# A nanobody interface on Ribonuclease VapC

The surface of Ribonuclease VapC from Nitrosomonadales that the nanobody covered was centred on the target's N-terminus. Around it, helix ends, loops and a short strand offered a mixture of hydrophobic side chains and exposed backbone groups. All structures and binding outcomes described here were predicted by computation, and none was measured in an experiment.

Target sequence: MLLIDTDIIIDAGRGDVQAKEFLGQVAAQHILAISTITRLELLAGCRNLREWNLTQIAVRQFTELELTTEISRIAVTLFEHYRLSHGIALADGLIAATALSNGIPLVSKNQRHFRFIENLNLLPYPPTP

Starting nanobody sequence: QVQLQESGGGLVQAGGSLRLSCTYSGQTSDINAFGWFRQAPGKERETVATIVVKNGNTQYADAVKGRFTISRDNAKDTVYLEMNSLKPEDTAVYYCASDTSSRGGKYKTNWGQGTQVTVSS

Folding the sequences together gives this model.
């Protein structure tokens, strides 16, 4: 199972060829997941009912991993370790905590936002051969 | 390497039930999830159901929700797909898959050979 960060899904929705090809290639071959935070971030960016309905359809293609007590606790620990040293953002902390709690790798365009997190299995994007 | 072997496929009448089994073996310690996929003739392979190893969370395709159940028995090294209220449109080859990742960022999906399910009207 791969946890897909919000940024790749946003890029695909904006027509970015690399993001669309990546999601198309991995969707048939791998188990894809998102955090509930990713769904909320995508919905928060919607300007009208049409975008809202399209976003909800797109999100249903992923396994959604809900926030839990453990995810909440891990996110607090990540902030205690990394907020002052690396400026970890709220959404990134919760997404990283989701990957850590479920024991799955994270794929993100924003490698700099996650690569400092100890024990996080951060996969490269774009994929290296 | 992980080896996967599906069994329990066959011919069943519409409204009937089947239980598919997927036995896994080999280097299984890094498996993070299992999935059942299916491919009907002339169609692309699609996800049917998934289960996360660490916490047991499941997801289902809309077409099978409420009819199919994925489960895992780690004592038997087996993943199951219980298929109830079968329809002719459920006719496909069913594949078991395992996703593995290790420290160092290696990521791999392993596939079984598939088992045929045929639902007659």
């Amino acid at each position: 199972m791969l946890l897909i960060d919000t940024d790749i899904i946003i890029d695909a929705g904006r027509g970015d060829v690399q993001a669309k090809e990546f999601l198309g290639q991995v969707a048939a071959q791998h188990i894809l997941a998102i955090s509930t935070i990713t769904r909320l971030e995508l919905l928060a960016g919607c300007r009208n009912l049409r975008e809202w309905n399209l976003t909800q359809i797109a999100v249903r293609q992923f396994t959604e991993l809900e926030l839990t007590t453990e995810i909440s606790r891990i996110a607090v620990t990540l902030f205690e370790h990394y907020r002052l040293s690396h400026g970890i953002a709220l959404a990134d902390g919760l997404i990283a905590a989701t990957a850590l709690s479920n024991g799955i790798p994270l794929v993100s365009k924003n490698q700099r936002h996650f690569r400092f997190i100890e024990n996080l299995n951060l996969l490269p994007y774009p994929p290296t051969p | 390497q992980v080896q996967l072997q599906e069994s329990g496929g066959g011919l069943v009448q519409a409204g009937g039930s089947l239980r598919l089994s997927c036995t896994y073996s080999g280097q299984t310690s890094d498996i993070n999830a299992f999935g059942w996929f299916r491919q009907a003739p002339g169609k692309e392979r699609e996800t049917v159901a998934t289960i996360v190893v660490k916490n047991g969370n499941t997801q289902y395709a809309d077409a099978v929700k409420g009819r199919f159940t994925i489960s895992r028995d780690n004592a038997k090294d087996t993943v199951y797909l219980e298929m109830n209220s079968l329809k002719p449109e459920d006719t496909a080859v069913y594949y078991c898959a395992s996703d593995t990742s290790s420290r160092g960022g290696k990521y791999k999906t392993n596939w079984g050979q598939g088992t045929q399910v045929t639902v007659s009207s």

Residues were numbered sequentially along each chain, without an antibody numbering scheme. In the starting model, all three binding loops converged on target Met1, through Asn32 and Ala33 in CDR1, Val52 in CDR2 and Asp99 in CDR3. CDR2 also reached target Thr63 and Asn102, while CDR3 extended to target His30, Pro105 and Leu123. Each design was made from the running best and compared with it.

## The target's N-terminus and the CDR2 face

With D99R in CDR3, computed binding went down sharply. Asp99 had hydrogen-bonded to the backbone of target Met1 and Ile31 and rested against both residues, whereas the arginine design could not be placed reliably on the target. A short carboxylate can accept hydrogen bonds from backbone NH groups, a role that a long, positively charged donor probably could not fill.

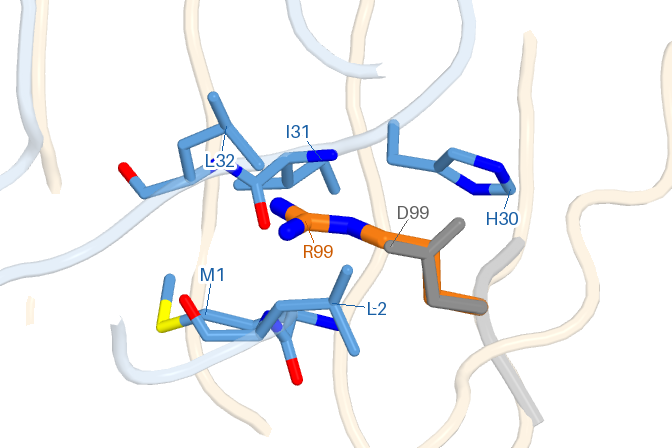
D99R, overlaid on the earlier pose, is shown near target Met1, His30 and Ile31, with the old side chain gray, the new one orange and target residues blue. Throughout, dashed lines are the polar contacts of just the one model drawn; the text goes by what most predictions agree on, which may be fewer bonds.

N55T in CDR2 came out far ahead in the prediction and became the running best. Threonine kept the hydrogen bond that asparagine had made to target Asn102 and also nestled against that residue. Elsewhere, binder Gln59 gained a hydrogen bond to the backbone of target Glu64, and binder Tyr107 reached target Pro127. A compact side chain carrying both a hydroxyl and a methyl group appeared to suit this helix end.

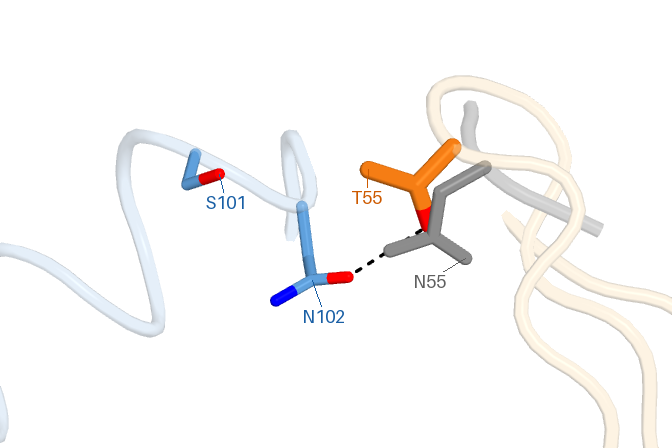
N55T is shown beside target Ser101 and Asn102.

T50V, also in CDR2, left computed binding about level and was not kept. Thr50 had touched target Ile31 and hydrogen-bonded to target Thr63. Valine, similar in shape but without the hydroxyl, lost that bond and lay against target Met1 as well as Ile31, while binder Lys54 lost its packing with target Ser101. The added hydrophobic contact may have offset these losses, or they may have mattered little.

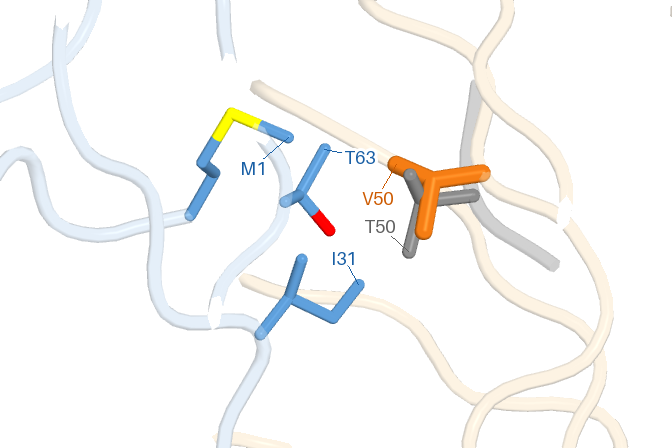
T50V is shown with target Met1, Ile31 and Thr63.

## CDR3 and the region around target His30

The CDR3 pair K108S/T109S raised computed binding, and both substitutions were carried forward. Lys108 had made no stable target contact, and Ser108 only grazed target His30. Ser109 retained the hydrogen bond to the backbone of target Gln29 but gave up threonine's packing there and its hydrogen bond to His30. Binder Asp99 now bonded to and lay against that histidine, and the backbone of binder Ser102 gained a hydrogen bond to target Asn121, although binder Tyr107 left target Pro127. The smaller side chains may have let the loop settle differently, but this design could not separate their effects.

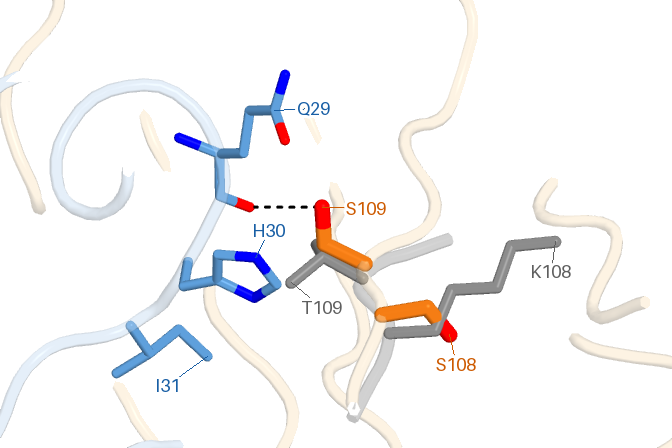
K108S/T109S is shown alongside target Gln29, His30 and Ile31.

S102W/S109N, again in CDR3, came out behind in the prediction. Trp102 lay against target His30 and Leu123, but the backbone hydrogen bond from this position to target Asn121 disappeared. Asn109 lost serine's bond to target Gln29 and found no lasting replacement. Binder Tyr107 also lost contact with target Leu2 and His30, and binder Arg45 lost its bond to the backbone of target Ala28. The indole may have competed with Tyr107 for the same surface, though either substitution could have caused the decline.

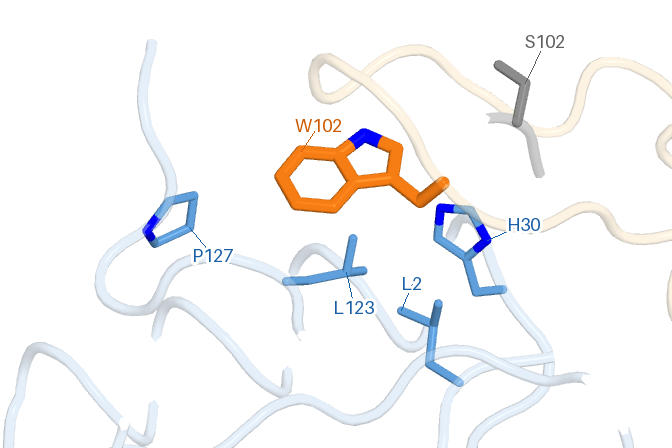
S102W is shown with target Leu2, His30, Leu123 and Pro127, with the earlier binder overlaid on the new pose.

Computed binding went up with T100S in CDR3, which joined the running best. Neither threonine nor serine made a persistent contact with the target, so the contacts did not explain the gain. Removing a branched side chain next to binder Asp99 may have eased the conformation of the loop.

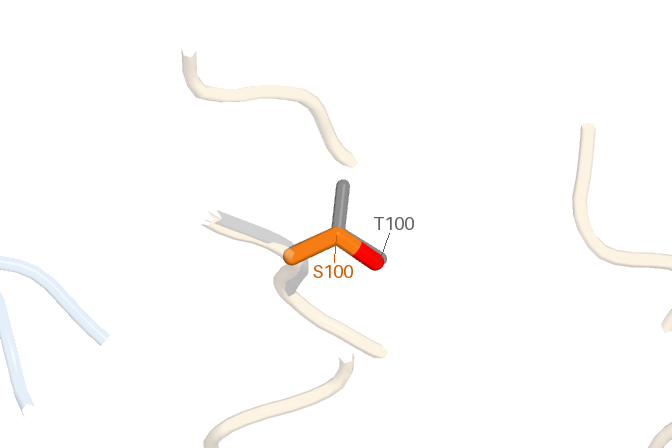
T100S is shown with no target residue near enough to be drawn.

## CDR2 and the flanks of CDR3

V52G in CDR2 fell far behind in the prediction. Val52 had been seated against target Met1 and Asn102, and the glycine design yielded no dependable binding arrangement. Deleting the side chain presumably removed hydrophobic packing near the centre of the interface, and glycine may also have loosened the loop.

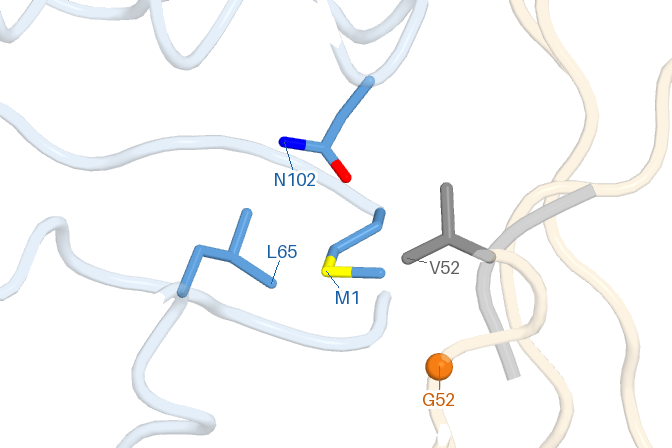
V52G is shown with target Met1, Leu65 and Asn102.

S108K, which restored the original CDR3 lysine, lowered computed binding. Both side chains merely brushed target His30, leaving no change in contacts to account for the result. The reversal did isolate position 108, however, and suggested that serine there had contributed to the earlier gain from K108S/T109S. Lysine's length or charge may have carried a cost that no interaction repaid.

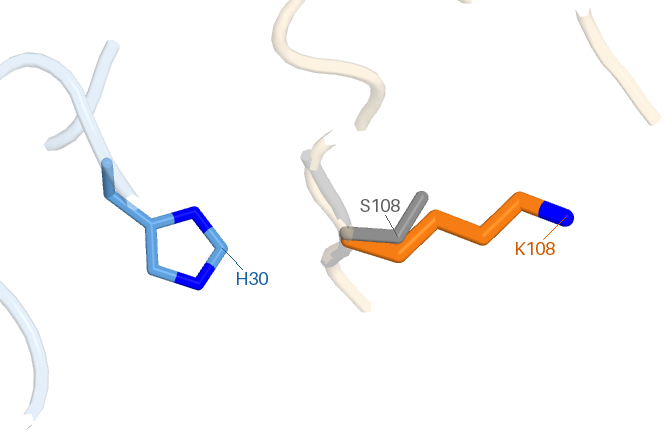
S108K is shown next to target His30.

With T55L in CDR2, computed binding dropped steeply. Leucine touched target Ser101 and Asn102 but could not reproduce threonine's hydrogen bond to Asn102. Of the residues tried here, asparagine had offered the bond, leucine the packing and threonine both. This polar helix end therefore seemed to favor a small polar partner that fitted closely.

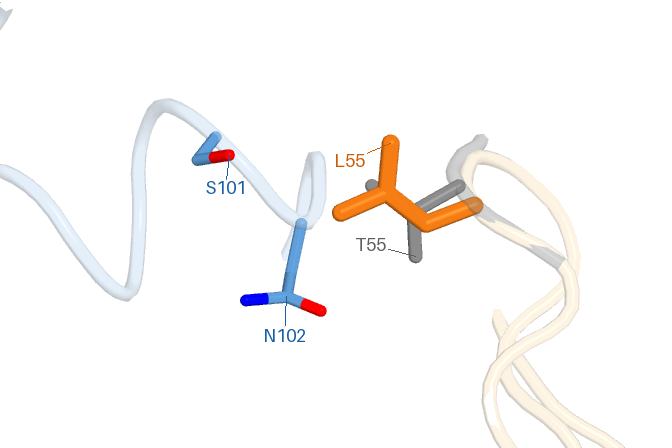
T55L is shown beside target Ser101 and Asn102.

The CDR3 substitution S101Y came out far behind in the prediction. Tyrosine kept serine's contact with target Pro105 and extended to target Asn121 and Leu123, while binder Lys54 gained a hydrogen bond to the backbone of target Ser101. However, the backbone of binder Ser102 lost its bond to Asn121. The ring probably disturbed the way CDR3 lay on the target, at a cost greater than the value of its new contacts.

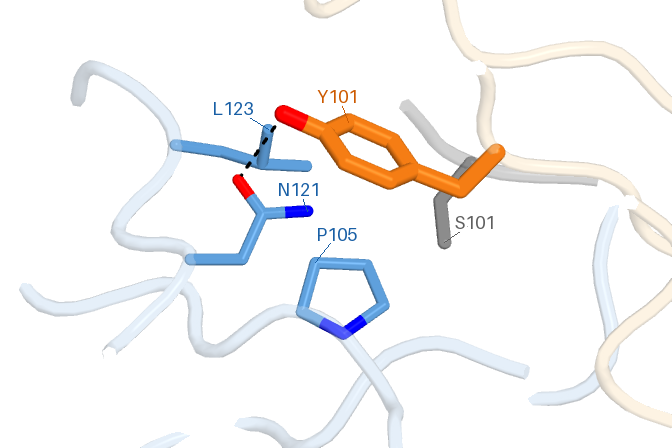
S101Y is shown with target Pro105, Asn121 and Leu123.

T50S in CDR2 made little difference to computed binding, and threonine was retained. Serine preserved the contact with target Ile31. Elsewhere, binder Gln59 gained contact with target Leu65, binder Asp99 lost its packing with Ile31, and binder Thr55 lost its hydrogen bond to target Asn102. Position 50 thus tolerated each small side chain tried. The result also suggested that the Thr55 hydrogen bond alone did not explain the penalty for T55L, and that size or shape mattered too.

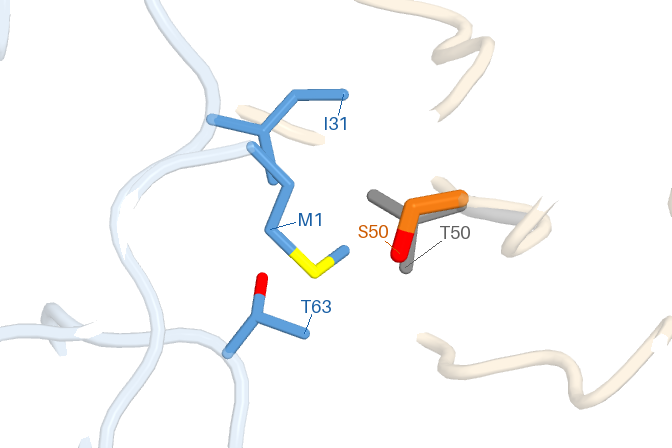
T50S is shown with target Met1, Ile31 and Thr63.

## CDR1, CDR3 and the target's C-terminal segment

S102D in CDR3 came out roughly even in the prediction and was not adopted. The hydrogen bond to target Asn121 survived, consistent with its being made by the binder's backbone, and binder Arg103 added one to the backbone of target Asn119. Either small polar side chain seemed compatible with this part of the loop, and the extra bond brought no evident benefit.

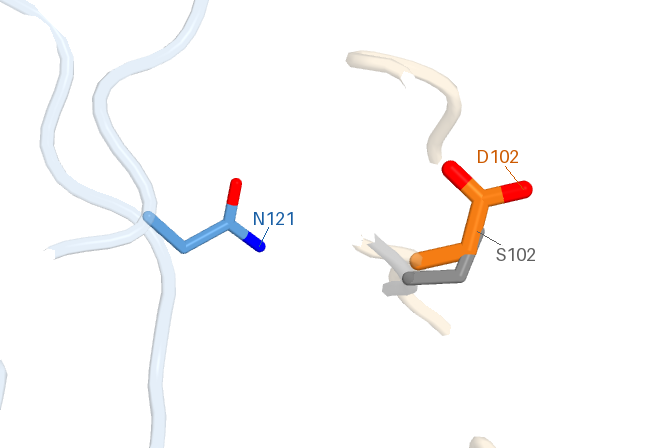
S102D is shown near target Asn121.

N32T in CDR1 sent computed binding far down. Threonine still hydrogen-bonded to the backbone of target Met1 but lost asparagine's contact with target Ile104. Target Asn121 also changed hydrogen-bond partners, from the backbone of binder Ser102 to binder Ser101. The exchange that had helped at position 55 was thus costly here, perhaps because spanning Met1 and Ile104 required asparagine's longer reach.

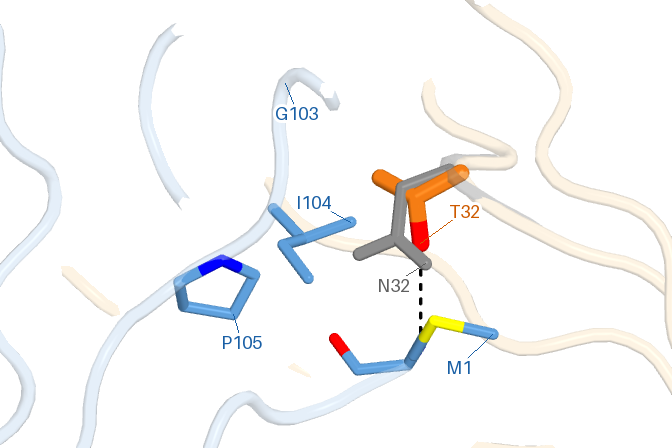
N32T is shown with target Met1, Gly103, Ile104 and Pro105.

N32T/D99E, which altered CDR1 and CDR3 together, came out far behind the running best in the prediction. Glu99 reproduced the contacts of aspartate with target Met1, His30 and Ile31. Thr32, however, lacked asparagine's hydrogen bond and only skimmed target Met1, Gly103 and Ile104. Hydrogen bonds from binder Ser102 to target Asn121 and from binder Trp111 to the backbone of target Gln29 were also lost. Glutamate did not rescue N32T, but because that substitution was already damaging alone, the effect of D99E remained unresolved.

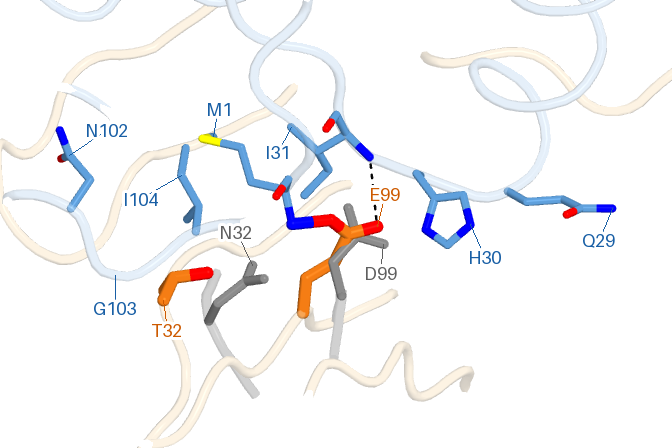
N32T/D99E is shown with target Met1, Gln29, His30, Ile31, Gly103 and Ile104.

With G105W in CDR3, computed binding went down. Gly105 had made only glancing contact with target Asn121, Leu123 and Pro124. Tryptophan spread across target Leu2, Phe22, Val26, Val107, Leu123, Pro124 and Pro127 and hydrogen-bonded to the Pro124 backbone. At the same time, binder Tyr107 lost target Leu2 and His30, and binder Ser101 lost target Pro105. Although this hydrophobic patch was chemically suited to an indole, occupying it apparently displaced more useful contacts, or the loop depended on glycine's flexibility.

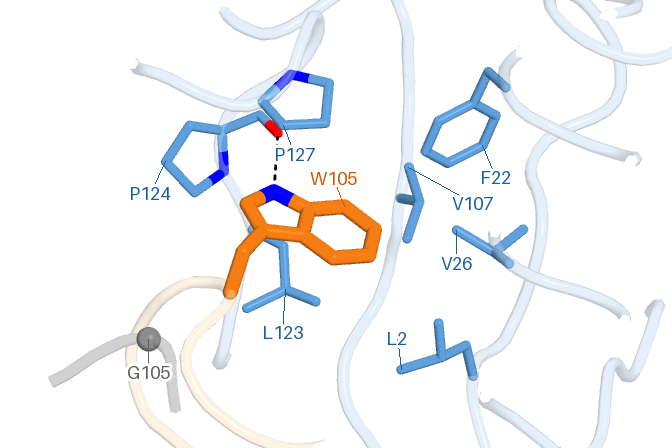
G105W is shown among target Leu2, Phe22, Val26, Val107, Leu123, Pro124 and Pro127, with the earlier binder overlaid on the new pose.

## The interface as a whole

The best design overall carried N55T/T100S/K108S/T109S. It came out far ahead of the starting nanobody in the prediction, and its interface was modelled with confidence.

Best design sequence: QVQLQESGGGLVQAGGSLRLSCTYSGQTSDINAFGWFRQAPGKERETVATIVVKTGNTQYADAVKGRFTISRDNAKDTVYLEMNSLKPEDTAVYYCASDSSSRGGKYSSNWGQGTQVTVSS

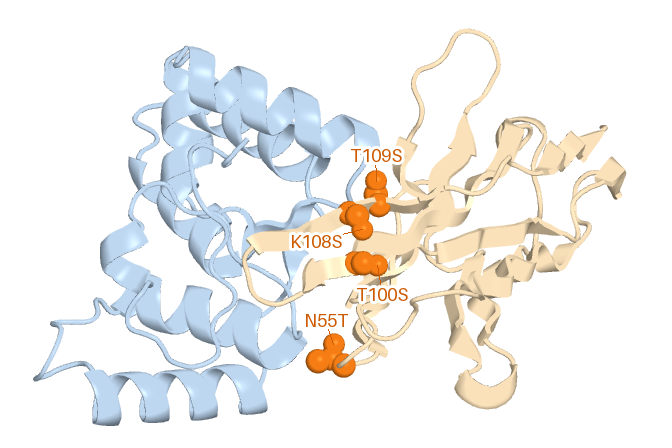
The whole complex is shown with the target pale blue, the binder pale orange and the side chains of N55T/T100S/K108S/T109S as orange spheres.

The predictions favored a binder that closely surrounded target Met1. Asp99 supplied a carboxylate for the target's exposed backbone and His30, Asn32 bridged target Met1 and Ile104, and Val52 provided hydrophobic packing. Around this core, the favored arrangement placed the compact, polar Thr55 against target Asn102 and the aromatic Tyr107 across target Leu2, His30 and Leu123. Binder Ser109 and Trp111 held the backbone of target Gln29, and the backbone of binder Ser102 bonded to target Asn121. Elsewhere in CDR3, the predictions favored small residues, namely serine at 100, 101 and 108 and glycine at 105. Binder position 50 accepted threonine, valine or serine, and position 102 accepted serine or aspartate.

The predictions disfavored arginine at binder position 99, threonine at 32, glycine at 52, leucine at 55 and lysine at 108. Every design that added a large aromatic residue to CDR3 also fell behind in computed binding, gaining new contacts while losing established ones. On this surface, the predictions favored preserving the fit of the loops over enlarging their side chains.